A histidine set in a β-strand, with a second histidine nearby and hydrophobic side chains around it, marks the binding site on this PTS EIIA type-1 domain-containing protein from Enterococcus. The binder is a helical miniprotein of 74 residues. The structures and every effect on binding described here are a model's predictions, presumably reasonable but never measured.

Target sequence: MGIFDKLFGKKPEIHAESVSAINLAENQVAAVVTGEAVELKTVKDPVFSSEMMGKGVGIIPQADQVYAPVSGTLTVAYPTGHAYGIQADSGMELLIHIGVDTVNLEGKHFTTNKKQGDKIQAGELLGTFDRQAISKAGYDTTVMLIVTNTDQYQDVKPTHLGQVNSKEVVLEVTK

Starting binder: DEEEELVKEFLKRNRNNPRLNRFFAKELGYEEVYDEVDFPEKEDDSLKINAYLEFEELKLKLKKLRKEEEKKRQ

The binder's fourth helix runs across the target's His82 and His97, while its second helix covers the target's Pro46, Val47, Met52 and Met53. Each design makes swaps in the template, the best binder so far, and is compared with it.

The first design combines R19Y and N50M. Binder Arg19 only grazes the target's Met52 and Asp151, and binder Asn50 its Val76. Predicted binding is essentially unchanged, and neither swap is kept. The methionine packs against Val76 and the tyrosine brushes Met52, but binder Lys48 loses a hydrogen bond to the target's backbone, so small gains and losses may cancel.

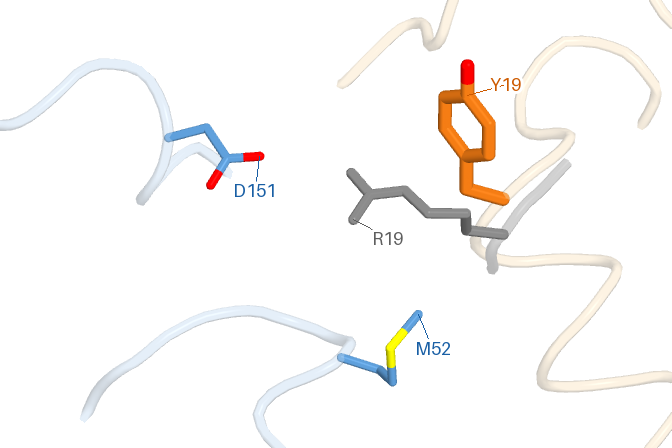
R19Y beside target Met52 and Asp151, with the old side chain in gray, the new one in orange and target residues in blue. Only one of the repeated predictions is pictured each time, with dashes for its possible hydrogen bonds; the discussion ignores those that don't recur across predictions.

R19K shortens the same peripheral arginine, while K67E reverses a charge that has no steady contact with the target. The calculation has no real preference, so the template stands. The new lysine skims target Met52 and the glutamate finds no partner, which suggests that both lie outside the core of the interface.

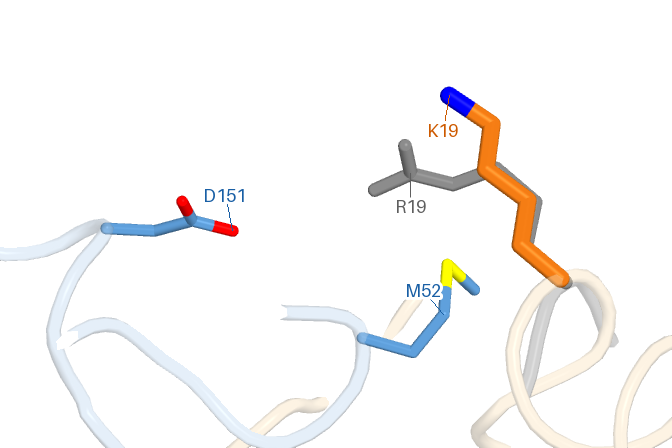
R19K with target Met52 and Asp151.

Next come L20N and E56Q. Binder Leu20 rests on the target's Met52 and Met53, and binder Glu56 hydrogen-bonds to both histidines while packing on target Val103. This design is predicted to bind worse and is set aside. The asparagine retains only Met52, and the glutamine loses both hydrogen bonds. The histidines may prefer a carboxylate as acceptor, and the methionines a nonpolar neighbor, but the two effects cannot be separated.

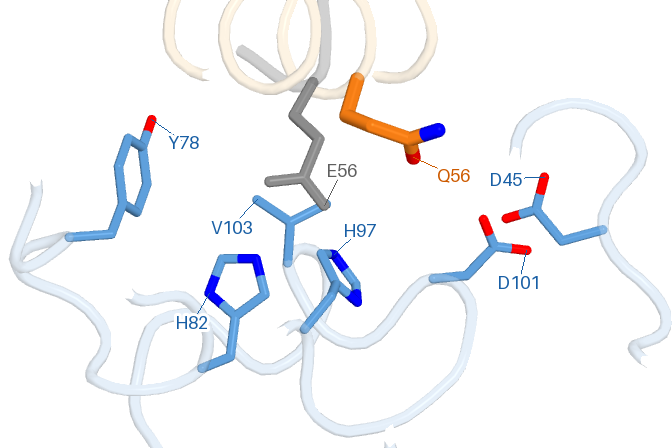
E56Q among target Asp45, Tyr78, His82, His97, Asp101 and Val103.

Y52R and E56D alter the middle of the fourth helix. Binder Tyr52 packs on the target's Val47, Phe48, Met53, Leu95 and His97, also hydrogen-bonding to the last, while binder Glu56 engages the histidine pair. Predicted binding is improved, and this design becomes the template. The arginine gives up some packing but stays against Phe48 and Met53 and forms a salt bridge with target Asp45. The aspartate preserves both histidine bonds, and binder Leu60 settles onto target Val103 and Asn104. The new charge pair and a snugger fit around the shorter acid could both contribute.

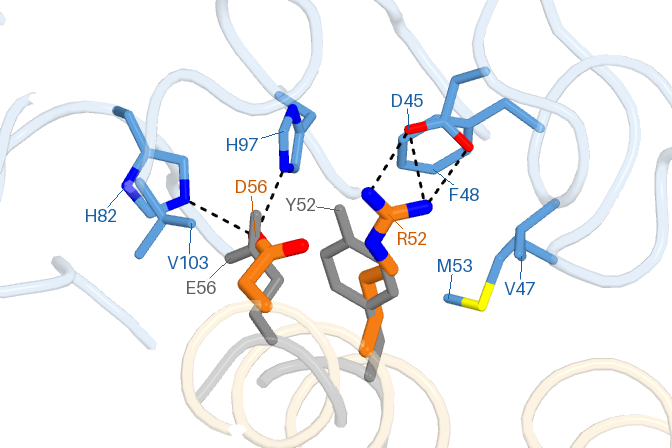
Y52R and E56D with target Asp45, Val47, Phe48, Met53, His82, His97 and Val103.

On the second helix, F24N and E27R replace a phenylalanine lying on target Val47 and a glutamate lying on target Pro46. The pair is strongly disfavored by the calculation and is dropped. The arginine reaches target Asp45 and packs on Pro46 and Val47, but the asparagine has no steady contact, and binder Phe55 also comes off Val47. An added salt bridge apparently cannot make up for disturbing this hydrophobic cluster.

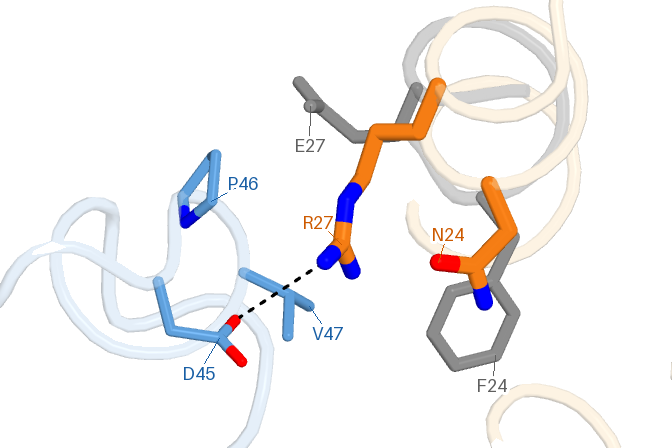
E27R and F24N near target Asp45, Pro46 and Val47.

K48R and K63L act on two binder lysines. Lys48 packs on target Met53 and hydrogen-bonds to the backbone of target Met52, whereas Lys63 merely brushes target Asn104 and Tyr139. Predicted binding hardly moves, and the template is retained. The arginine keeps Met53 and bonds instead to the backbone of target Thr148, probably an even trade, while the leucine remains marginal.

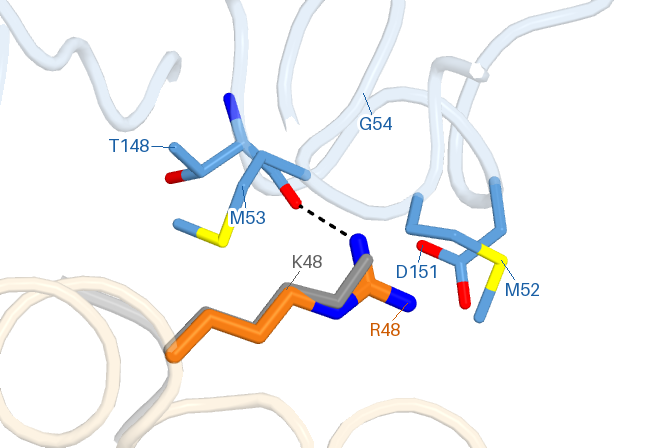
K48R with target Met52, Met53, Gly54, Thr148 and Asp151.

D45S removes a binder carboxylate close to the like-charged target Asp151, and R52Y reverts the arginine that pairs with the target's own Asp45. Together they are expected to hurt, and neither is adopted. The serine just reaches target Gln152, and the tyrosine recovers its broad packing and its bond to target His97. The salt bridge is gone, however, and may be worth more than the ring's contacts.

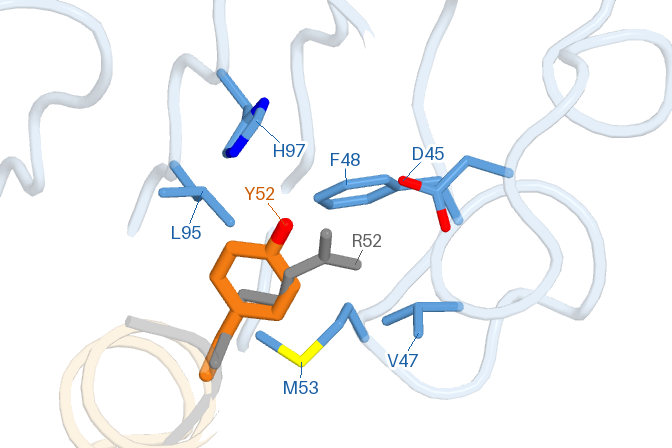
R52Y with target Asp45, Val47, Phe48, Met53, Leu95 and His97.

D45G removes the same binder carboxylate, alongside E57Q, which neutralizes a glutamate that packs on and hydrogen-bonds to target Tyr78. Predicted binding is reduced, so the template stays. The glutamine keeps both interactions and the glycine touches nothing steadily, while binder Leu60 leaves target Val103. The contacts explain little here, although glycine's flexibility may weaken the helix.

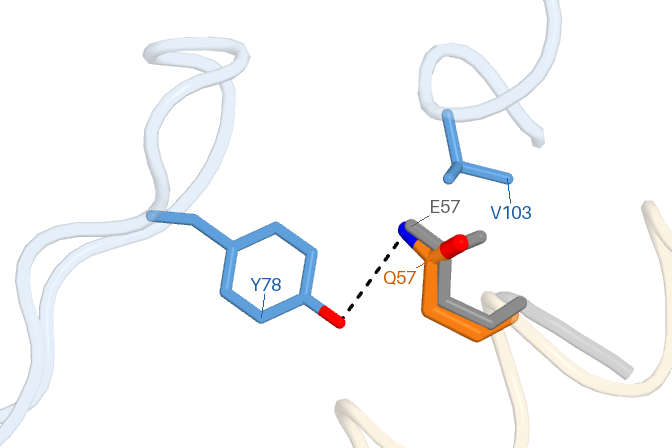
E57Q near target Tyr78 and Val103.

F24I and F55Y change the binder phenylalanines that pack on target Val47. The calculation favors this design, and both swaps enter the template. The tyrosine stays on Val47, the isoleucine touches it only lightly, and binder Asp56 now also packs against target His97. A subtle reseating of the helices is possible, but the contacts give no clear cause. Position 24 evidently need not be aromatic, and isoleucine, unlike the earlier asparagine, keeps it hydrophobic.

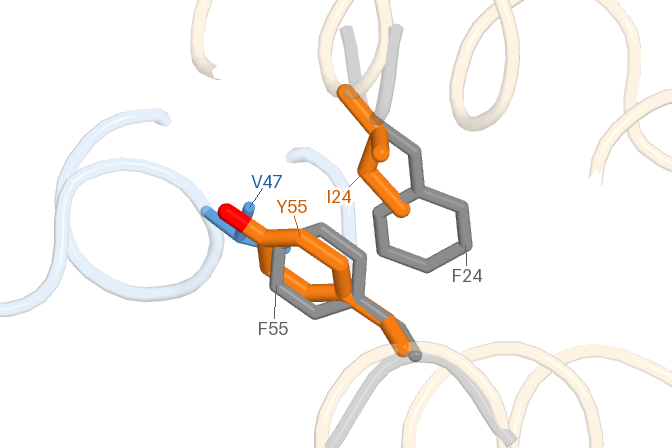
F55Y and F24I around target Val47.

K48F and R52F put rings in place of two positive binder side chains. Lys48 now contacts target Met53 and the backbone of Thr148, and Arg52 holds the salt bridge to target Asp45. The result is predicted to bind far worse and is discarded. Both rings find packing, the one at position 52 from target Val47 across to His97, yet neither can supply a hydrogen bond or a charge pair. Covering more hydrophobic surface seems a poor substitute.

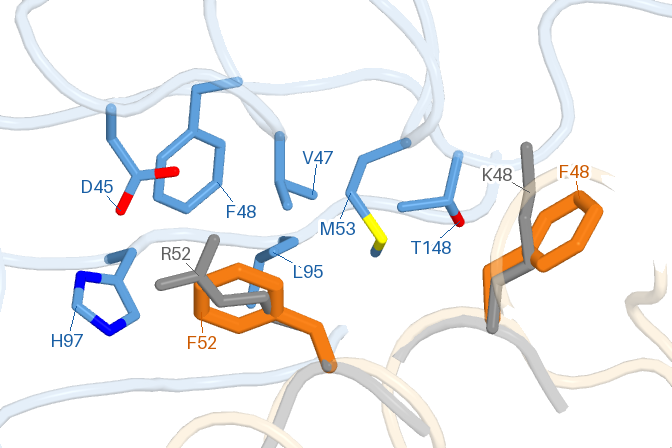
R52F and K48F with target Asp45, Val47, Phe48, Met53, Leu95, His97 and Thr148.

N16K changes a binder loop residue with no steady target contact, and R19K shortens an arginine that, in the current template, forms a salt bridge with target Asp151. Predicted binding is about the same, and the swaps are not taken up. The loop lysine stays free, and the lysine at position 19 only grazes target Met52. The lost bridge, likely exposed to water, appears to be worth little.

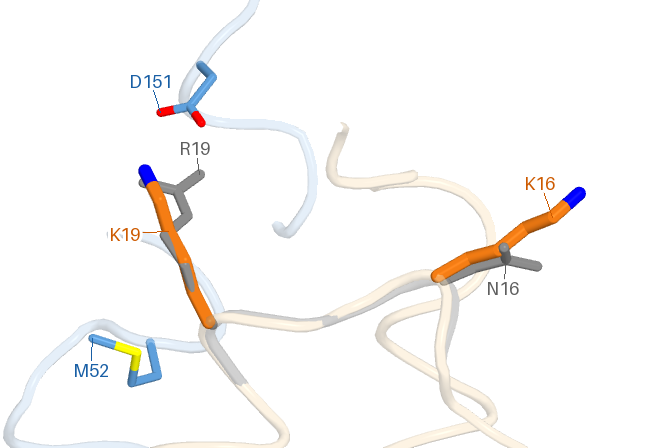
R19K and N16K, shown with target Met52 and Asp151.

R19K is then paired with R13E, which reverses a first-helix charge that makes no lasting contact with the target. The calculation is again indifferent, leaving the template in place. The glutamate has no partner and the bridge to target Asp151 disappears as before, supporting the view that it is dispensable.

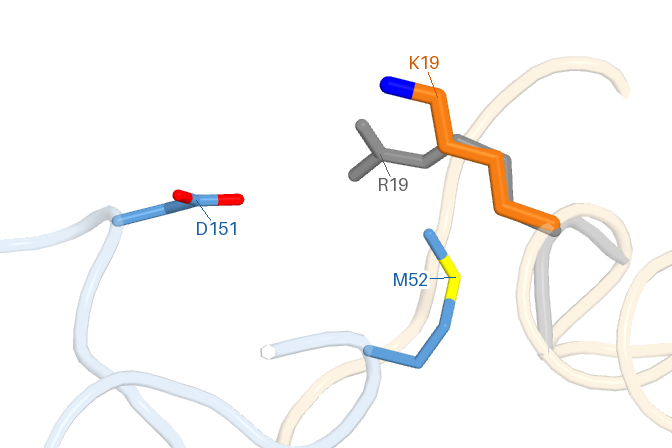
R19K next to target Met52 and Asp151.

D38E lengthens a binder loop residue that lacks a steady partner, while D45S again removes the charge near target Asp151. The pair is expected neither to help nor to hurt and is not kept. The glutamate remains free, and the serine lightly touches target Glu93 and Asp151. Relieving the apparent repulsion seems to gain nothing. Because serine is tolerated here, R52Y becomes the likelier cause of the earlier loss, though the templates differ.

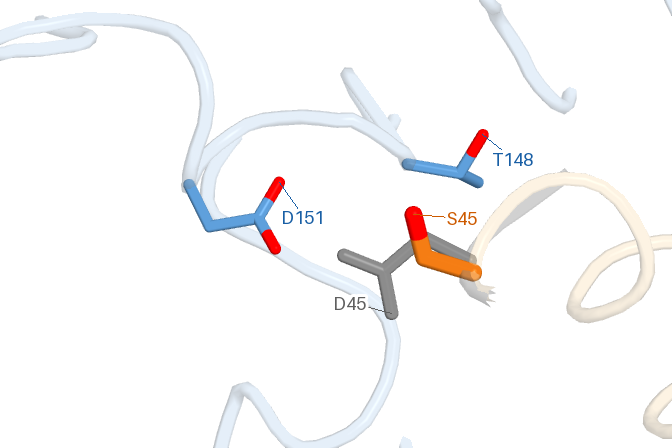
D45S beside target Thr148 and Asp151.

I49F enlarges a binder residue nestled against the target's Val76, Gly85, Leu95 and Thr148, and R52H replaces the arginine paired with target Asp45. Predicted binding is sharply reduced, and both are rejected. The phenylalanine trades Thr148 for target Tyr84, the histidine packs but makes no salt bridge, and binder Glu57 loses its hold on target Tyr78. The larger ring may displace the helix, compounding the loss of the charge pair.

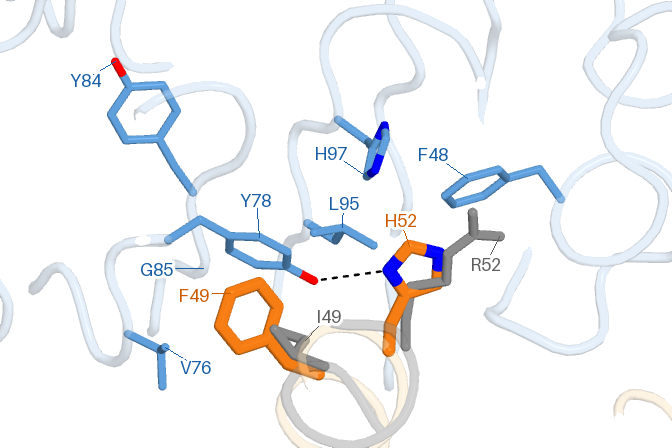
I49F and R52H with target Phe48, Val76, Tyr78, Tyr84, Gly85, Leu95 and His97.

L20H and F23Y add polar groups to the second helix, where binder Leu20 covers target Met52 and Met53, and binder Phe23 covers target Pro46, Val47, Ser50 and Met52. This is expected to hurt considerably, and the template is left as it is. The histidine keeps both methionines and adds Val47, while the tyrosine loses Ser50 and binder Glu27 leaves Pro46. With most packing intact, the cost may come from burying polar atoms without partners.

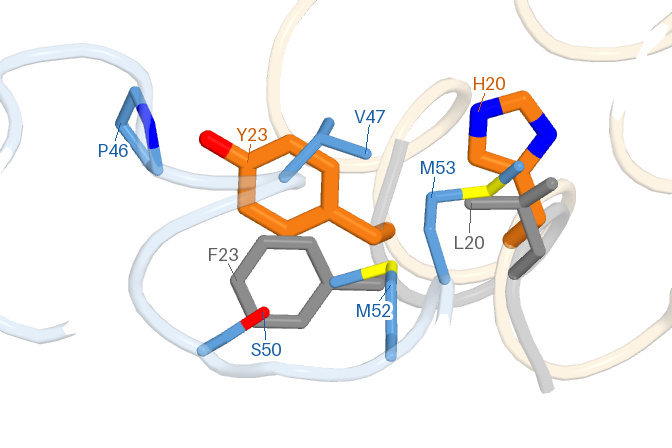
F23Y and L20H against target Pro46, Val47, Ser50, Met52 and Met53.

The best design overall therefore carries F24I, Y52R, F55Y and E56D. It is predicted to bind better than the starting binder, and its interface is modelled with confidence.

Final binder: DEEEELVKEFLKRNRNNPRLNRFIAKELGYEEVYDEVDFPEKEDDSLKINARLEYDELKLKLKKLRKEEEKKRQ

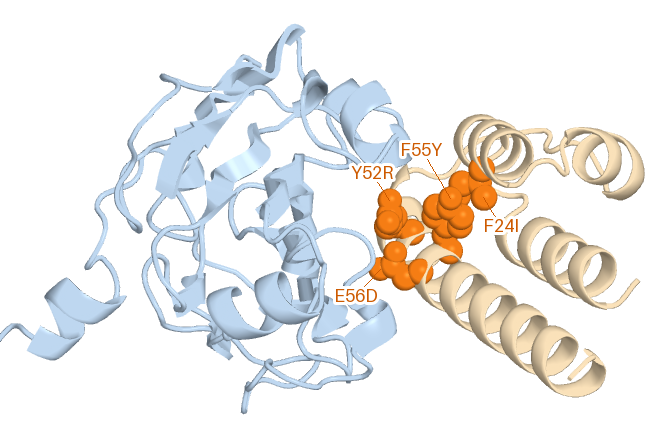
The final complex, with the target in pale blue, the binder in pale orange and the side chains that differ from the start as orange spheres.

Although the swaps all come in pairs, the predictions favor a consistent pattern. At the center, binder position 52 suits an arginine that lies along target Phe48 and Met53 and pairs with target Asp45, and position 56 suits a carboxylate facing target His82 and His97, with aspartate in the best design. Around them, the favored binder keeps Leu20 and Phe23 on the target's methionine patch, a compact Ile49 against its strands, a hydrophobic residue at 24 and an aromatic ring at 55 near target Val47. Binder positions 13, 16, 19, 38, 50, 63 and 67 tolerate the swaps tried, with no predicted gain. The calculation disfavors designs that put rings in place of binder Arg52, an amide at 56, polar groups at 20, 23 or 24, extra bulk at 49 or glycine at 45.